Side-chain swaps in a minibinder against a DUF6916 protein

The target was a DUF6916 domain-containing protein from Aliidongia.

Target sequence: MDQPPMDQQITADDFSPLVGRAFAPVGREERLTLVSVERGRVPPRATLRQPFVLFFQGSQDRLLPEGIYRFEVDGGRSFEFHVMPILTPPGAPQDYQAVFN

Starting binder sequence: RLTRETIEKRLKEILEEFPDDDDAFIIRHLIKALITRVKNGEKYKITPSTVKFVIRQATKDKDNYFDEGDPFAKAIEKFIALLRELLEDMEEQ

Predicted starting complex, target first:
């Protein structure tokens, strides 16, 4: 009962300093690098979180399936969130997005 | 039943109702991700769980960031309605 809702307490500011860091989904071999944090419109009410999207890249060799994972960040905090792979140009790393609203 | 081509076409039409700006930011990313999966279904599978997640996020975005009657809220309702059609089609096998 003293546990806050995990994904509701996470903000874009928690991730901005982690751009370039590896996120490791627990129980998986795949590794995702946080590439960017894109912020949406400031919400109309102060109690609402500013929406944001995380963009990650990973290996084309090992696709991380869409799902909810607990991610451990190199030398840092862990996070639990939904991630999905998105369209990737040929020859480029595999792109992923995680939507927070 | 819904074909890949029909779903893709309808998703692209809905996406056109959202200008590329901060107001439609979340919804545009959700629609684009689904278009990817429809076009590349062997690599990027769509499951009922995927569709339910997107419905949940689209509903949250509509309710939190747009007033009732807003054209974007109406466009999100079209998106959600398409997703419910897709979910029904998937659950029929």

All structures and binding effects described here, however plausible, were computed rather than measured.

1. The swap K60R altered binder helix 3, where Lys60 lay against target Asn101, hydrogen-bonded to its backbone and sat near the like-charged target Arg49. It was predicted to be tolerated, and the starting sequence remained the best design so far. Arginine preserved both the bond and the proximity of positive charges, which probably explained the similar result.

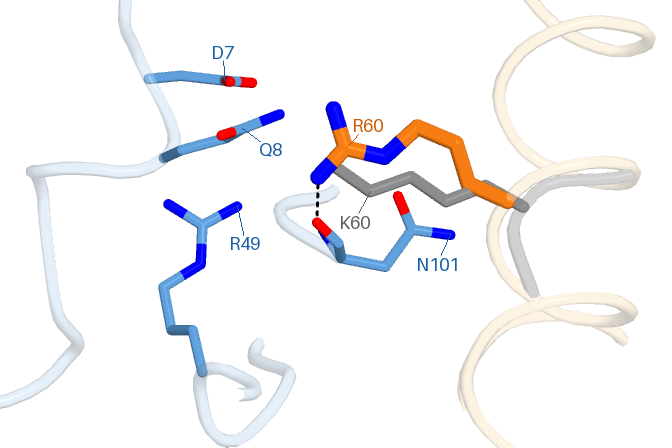
K60R beside target Asp7, Gln8, Arg49 and Asn101, with the old side chain gray, the new one orange and target residues blue. In every panel, a dashed line is a polar contact in that particular model; only those that persist from model to model count as bonds in the text.

2. This design combined F25H, H29F, Y44R and F53N. In helix 2, Phe25 had covered target Glu38 to Gly40, Phe52 and Val53, while His29 hydrogen-bonded to target Glu38 and Gln97. Loop residue Tyr44 had met target Leu63, Pro85 and Gln94, and Phe53 in helix 3 had touched target His82. The set was predicted to be severely damaging and was dropped. No reliable binding arrangement emerged, perhaps because so much aromatic packing was disturbed at once.

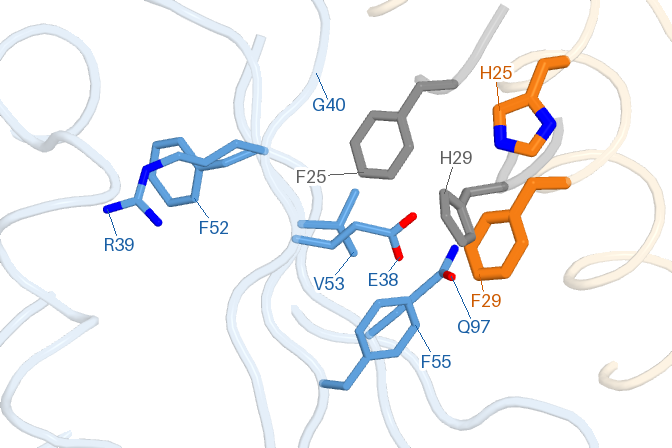
H29F and F25H overlaid on the earlier pose, near target Glu38, Phe52, Val53, Phe55 and Gln97.

3. H29F was next joined by K43Q, T50R and N64K. Besides its hydrogen bonds, His29 had contacted target Val53 and Phe55. Loop residue Lys43 had bonded to target Gln60 and Gln94, and in helix 3 Thr50 bonded to target Glu66 while Asn64 touched target Leu48. Predicted to be highly damaging, these swaps were discarded. The binder could not be placed with confidence. Phenylalanine cannot form histidine's side-chain hydrogen bonds, a possible contributor that was not isolated.

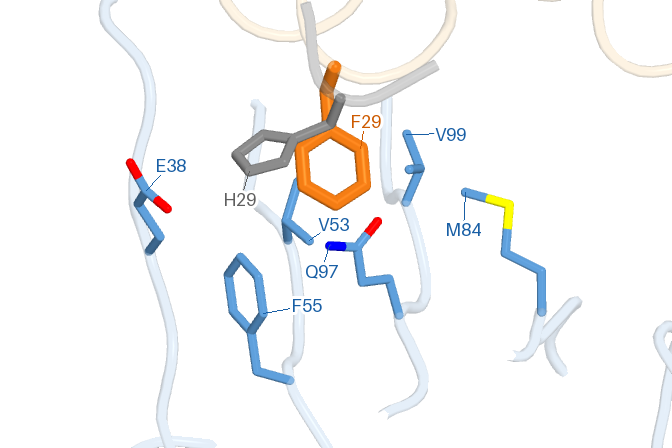
H29F among target Glu38, Val53, Phe55, Met84, Gln97 and Val99.

4. F25N and L30F both lay in helix 2, where Phe25 covered the target patch around Glu38 and Val53, and Leu30 only grazed target Val99. The pair was predicted to be tolerated, without a gain, and was not kept. Asn25 made no lasting contact, but Phe30 settled against target Met84 and Val99. Binder Ala24 and Phe66 also engaged target Arg41, and binder Arg37 formed a salt bridge with target Glu66. These additions may have offset the lost packing.

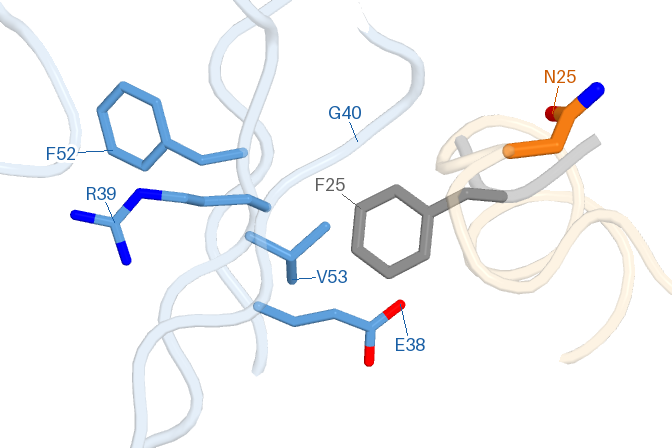
F25N beside target Glu38, Arg39, Gly40, Phe52 and Val53.

5. T50R and N64R replaced the helix 3 residues that met target Glu66 and Leu48, respectively. The predicted effect was damaging, and neither was retained. Without a dependable model of the complex the cause was uncertain, although long, charged side chains may have fitted these sites poorly.

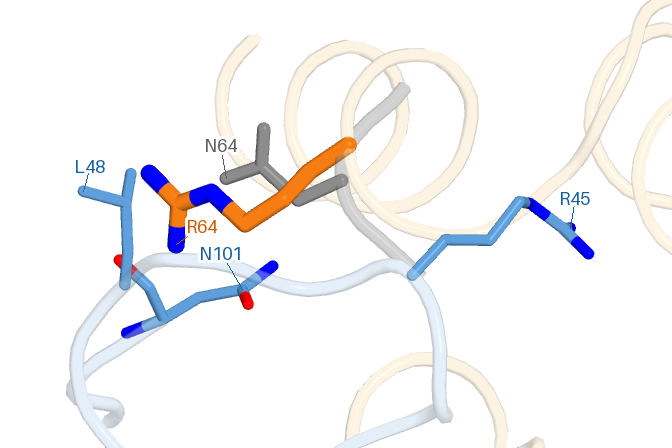
N64R near target Arg45, Leu48 and Asn101.

6. D23A, A33N, Y44E and F53E were made together. Loop residue Asp23 had formed a salt bridge with target Arg41, and Ala33 in helix 2 had brushed target Met84, Ile86 and Gln97. The binder's Tyr44 and Phe53 had rested on target Pro85 and His82, respectively. This combination was predicted to be severely damaging and was set aside. Its placement was unresolved, plausibly because it removed a charge pair and put carboxylates where rings had packed.

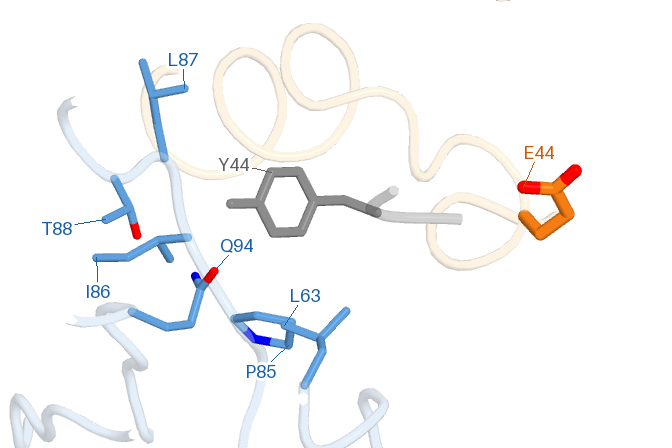
Y44E overlaid on the earlier pose, near target Leu63, Pro85, Ile86 and Gln94.

7. R37Y changed a helix 2 arginine that touched target Glu66 and Pro85 and hydrogen-bonded to the Pro85 backbone. The swap was predicted to be advantageous and gave the best design so far. Tyr37 kept those interactions and added target Met84. Nearby, binder Leu30 and Ala33 closed onto target Val99 and Met84, and binder Thr47 bonded to target Glu66, although binder Asp22 left target Arg41. The ring probably suited the nonpolar surface while still offering a hydrogen-bond donor.

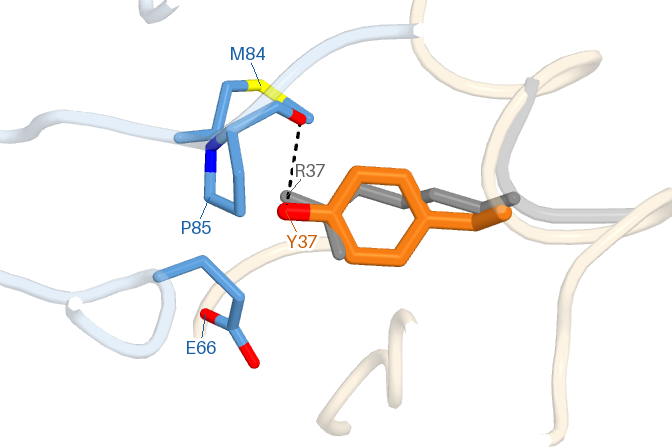
R37Y with target Glu66, Met84 and Pro85.

8. The loop swap I46D replaced an isoleucine in marginal contact with target Glu66. It was predicted to be damaging and was not adopted. Asp46 found no stable partner, binder Thr47 lost hold of Glu66, and binder Tyr37 lost its bond to target Pro85. Repulsion between the new carboxylate and Glu66 may have displaced the loop.

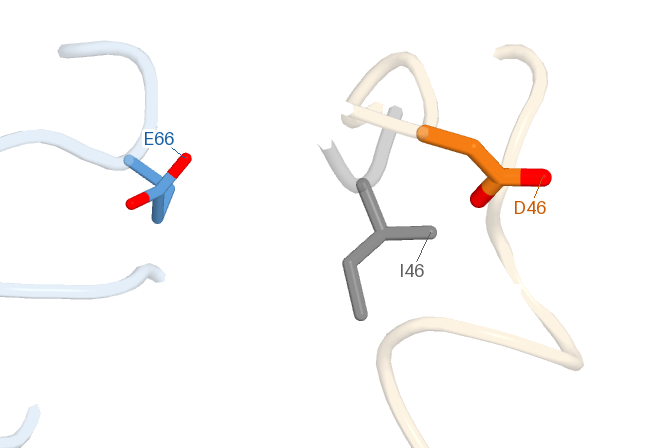
I46D beside target Glu66.

9. Y65M was paired with M90L. Tyr65 in helix 3 had lain against target Pro43, Pro44 and Pro51 and bonded to the backbone of target Arg49, whereas Met90 in helix 4 had no persistent target contact. The prediction was advantageous, and both swaps were carried forward. Met65 touched target Arg41 and Pro43, Leu90 stayed off the interface, and some contacts with target Val99 and Glu66 disappeared. The contacts did not explain the gain, and neither swap could be credited alone.

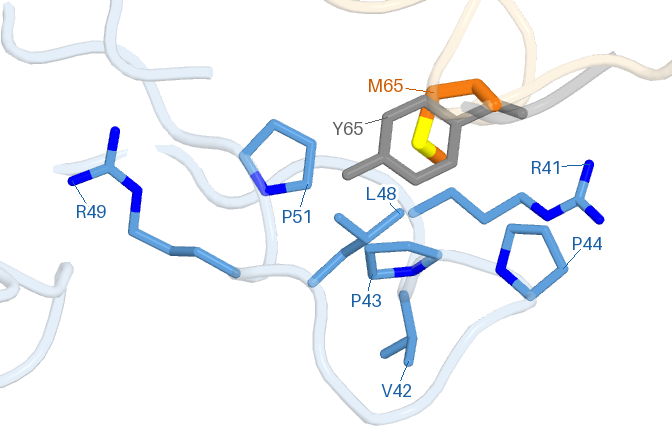
Y65M near target Arg41, Pro43, Pro44, Arg49 and Pro51.

10. Q57M replaced a helix 3 glutamine that bonded to target Asn101 through both backbone and side chain. The swap was predicted to be neutral and was not kept. Only the backbone bond survived, suggesting that the side-chain bond contributed little.

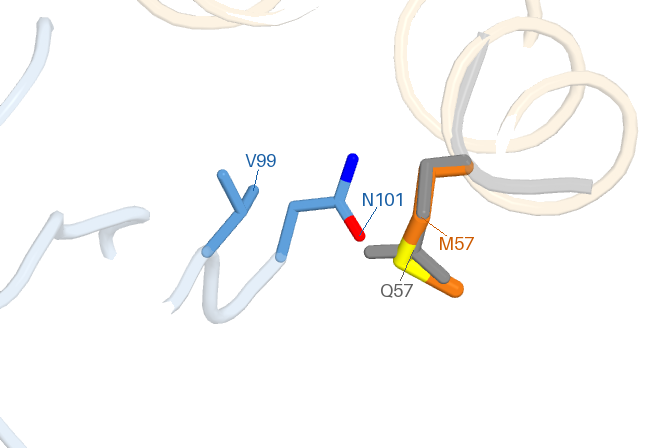
Q57M with target Val99 and Asn101.

11. F25M exchanged the helix 2 ring lying over target Glu38, Arg39, Gly40 and Val53. Predicted to be advantageous, it entered the best design so far. Met25 held most of that patch, binder His29 regained its bond to Glu38, and binder Gln57 reached target Val99. Binder Lys60 also no longer sat close to target Arg49. A flexible nonpolar chain may have preserved packing while letting its neighbours settle better.

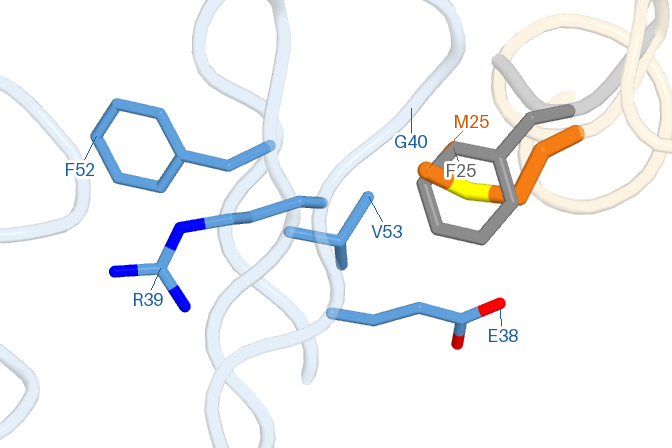
F25M against target Glu38, Arg39, Gly40, Phe52 and Val53.

12. This design carried T36L, K43H, Y44L and T50R. Thr36 in helix 2 had touched target Ile86 and Leu87, while Lys43 bonded to target Gln60 and Gln94. Tyr44 had covered target Leu63 and Pro85 and bonded to the Ile86 backbone, and Thr50 had bonded to target Glu66. The swaps were predicted to be strongly damaging and were abandoned. Leu36 kept only Leu87, His43 merely skimmed Leu63, and Leu44 packed without a hydrogen bond. Arg50 formed a salt bridge with Glu66, which apparently could not make up for the loop's lost bonds.

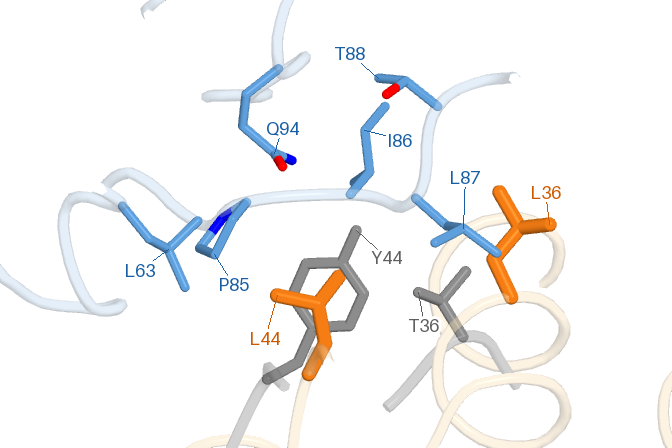
Y44L and T36L near target Leu63, Pro85, Ile86, Leu87 and Gln94.

13. T50A and Q57K in helix 3 came with E68D in a loop and R84K in helix 4. Thr50 had bonded to target Glu66, and Gln57 had met target Val99 and Asn101; the other two had no regular target partner. The set was predicted to be advantageous and became the best design so far. Ala50 still touched Glu66. Lys57 kept glutamine's contacts and added a salt bridge to target Asp7 and a bond to the Val99 backbone. These were a likely source of the gain, though Q57K was never tested alone.

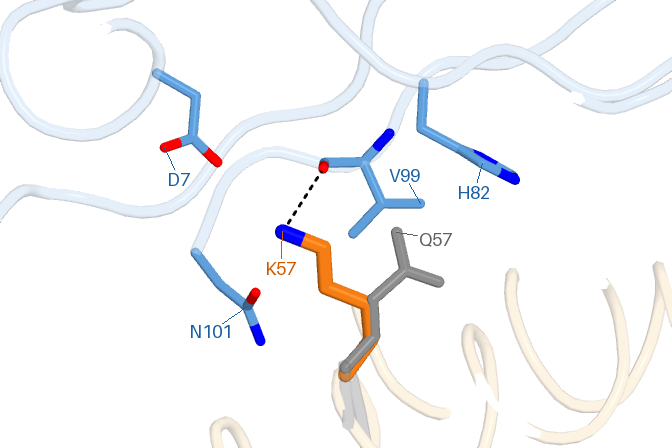
Q57K among target Asp7, His82, Val99 and Asn101.

14. V38A and D61Q changed a helix 2 valine with no sustained target contact and a helix 3 aspartate that scarcely reached target Asn101. They were predicted to be tolerated but were not carried forward. Gln61 bonded to Asn101, and the binder gained packing against target Phe52, Leu87 and Val99. Binder Tyr37 lost its hold on target Pro85, however, possibly cancelling the benefit.

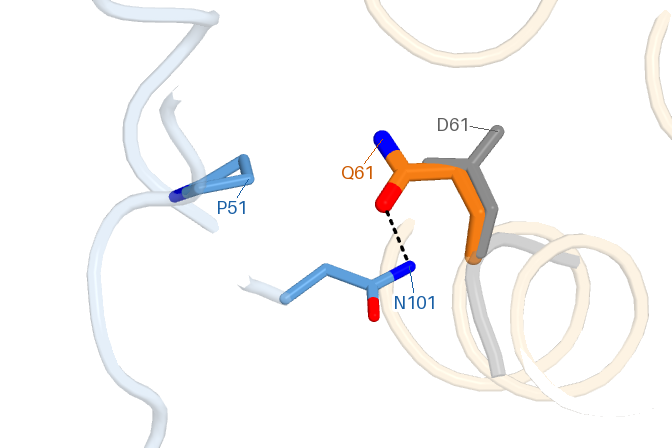
D61Q near target Pro51 and Asn101.

15. S49T, K57A, K60I and D61Q all fell in helix 3. Ser49 and Asp61 had lightly touched target Glu66 and Asn101, respectively. Lys57 had engaged target Asp7, Val99 and Asn101, and Lys60 had bonded to the Asn101 backbone. The predicted outcome was damaging, so the swaps were dropped. Ala57 retained only its backbone bond, and Ile60 touched Asn101 without bonding. Losing the lysines' polar interactions probably outweighed gains such as a bond from Gln61 to Asn101.

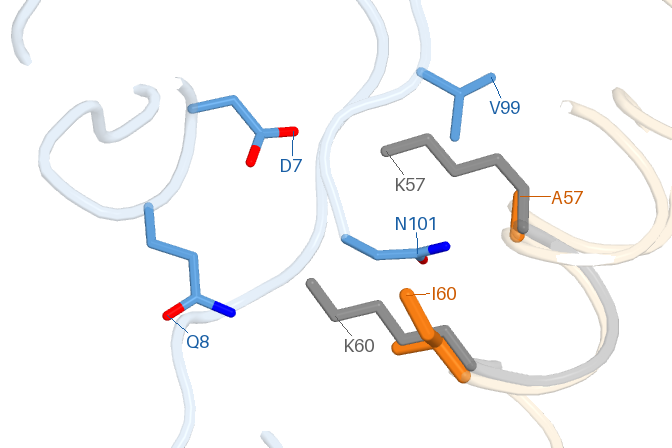
K57A and K60I with target Asp7, Gln8, Val99 and Asn101.

16. K74I replaced a helix 4 lysine that had no consistent contact with the target. It was predicted to be neutral and was not retained. Ile74 likewise made none, as would be expected of a position outside the interface.

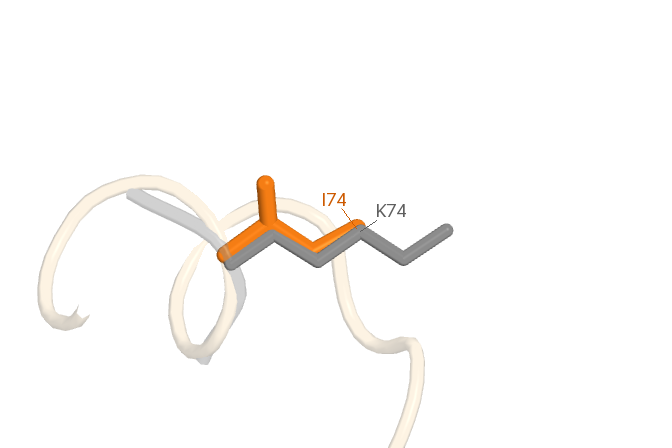
K74I, with no target residue close enough to be drawn.

Design 13 was the best overall, carrying F25M, R37Y, T50A, Q57K, Y65M, E68D, R84K and M90L. Together these swaps were predicted to be highly advantageous relative to the start, and the interface was modelled with confidence.

Final binder sequence: RLTRETIEKRLKEILEEFPDDDDAMIIRHLIKALITYVKNGEKYKITPSAVKFVIRKATKDKDNMFDDGDPFAKAIEKFIALLKELLEDLEEQ

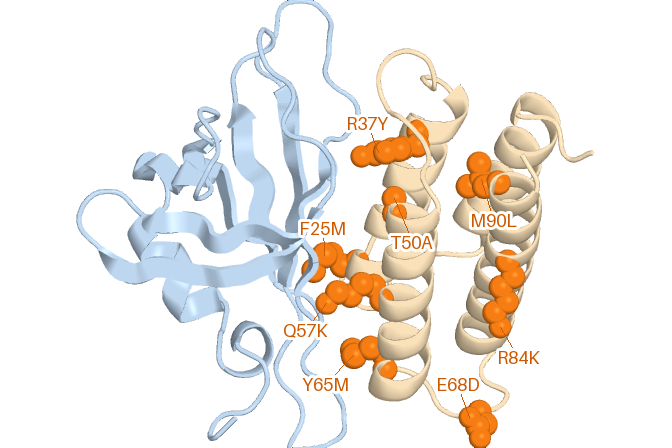
The whole final complex, with the target pale blue, the binder pale orange and side chains that differ from the start as orange spheres.

The predictions favored a binder that combined nonpolar packing with well-placed polar groups. In helix 2, this meant flexible methionine at 25 against target Val53 and its neighbours, and tyrosine at 37 against target Met84 and Pro85. Evidence from grouped swaps, and therefore less certain, supported an acid at 23 for target Arg41, histidine at 29 for target Glu38, lysine at 43 for target Gln60 and Gln94, and tyrosine at 44 to pack and bond around target Pro85 and Ile86. In helix 3, it supported a small residue at 50, an aromatic ring at 53 against target His82, lysine at 57 for target Asp7, and methionine at 65 near target Pro43. The predictions disfavored an acid at binder position 46 beside target Glu66, along with combinations that put arginine at 50, replaced His29 or Tyr44, or removed both Lys57 and Lys60.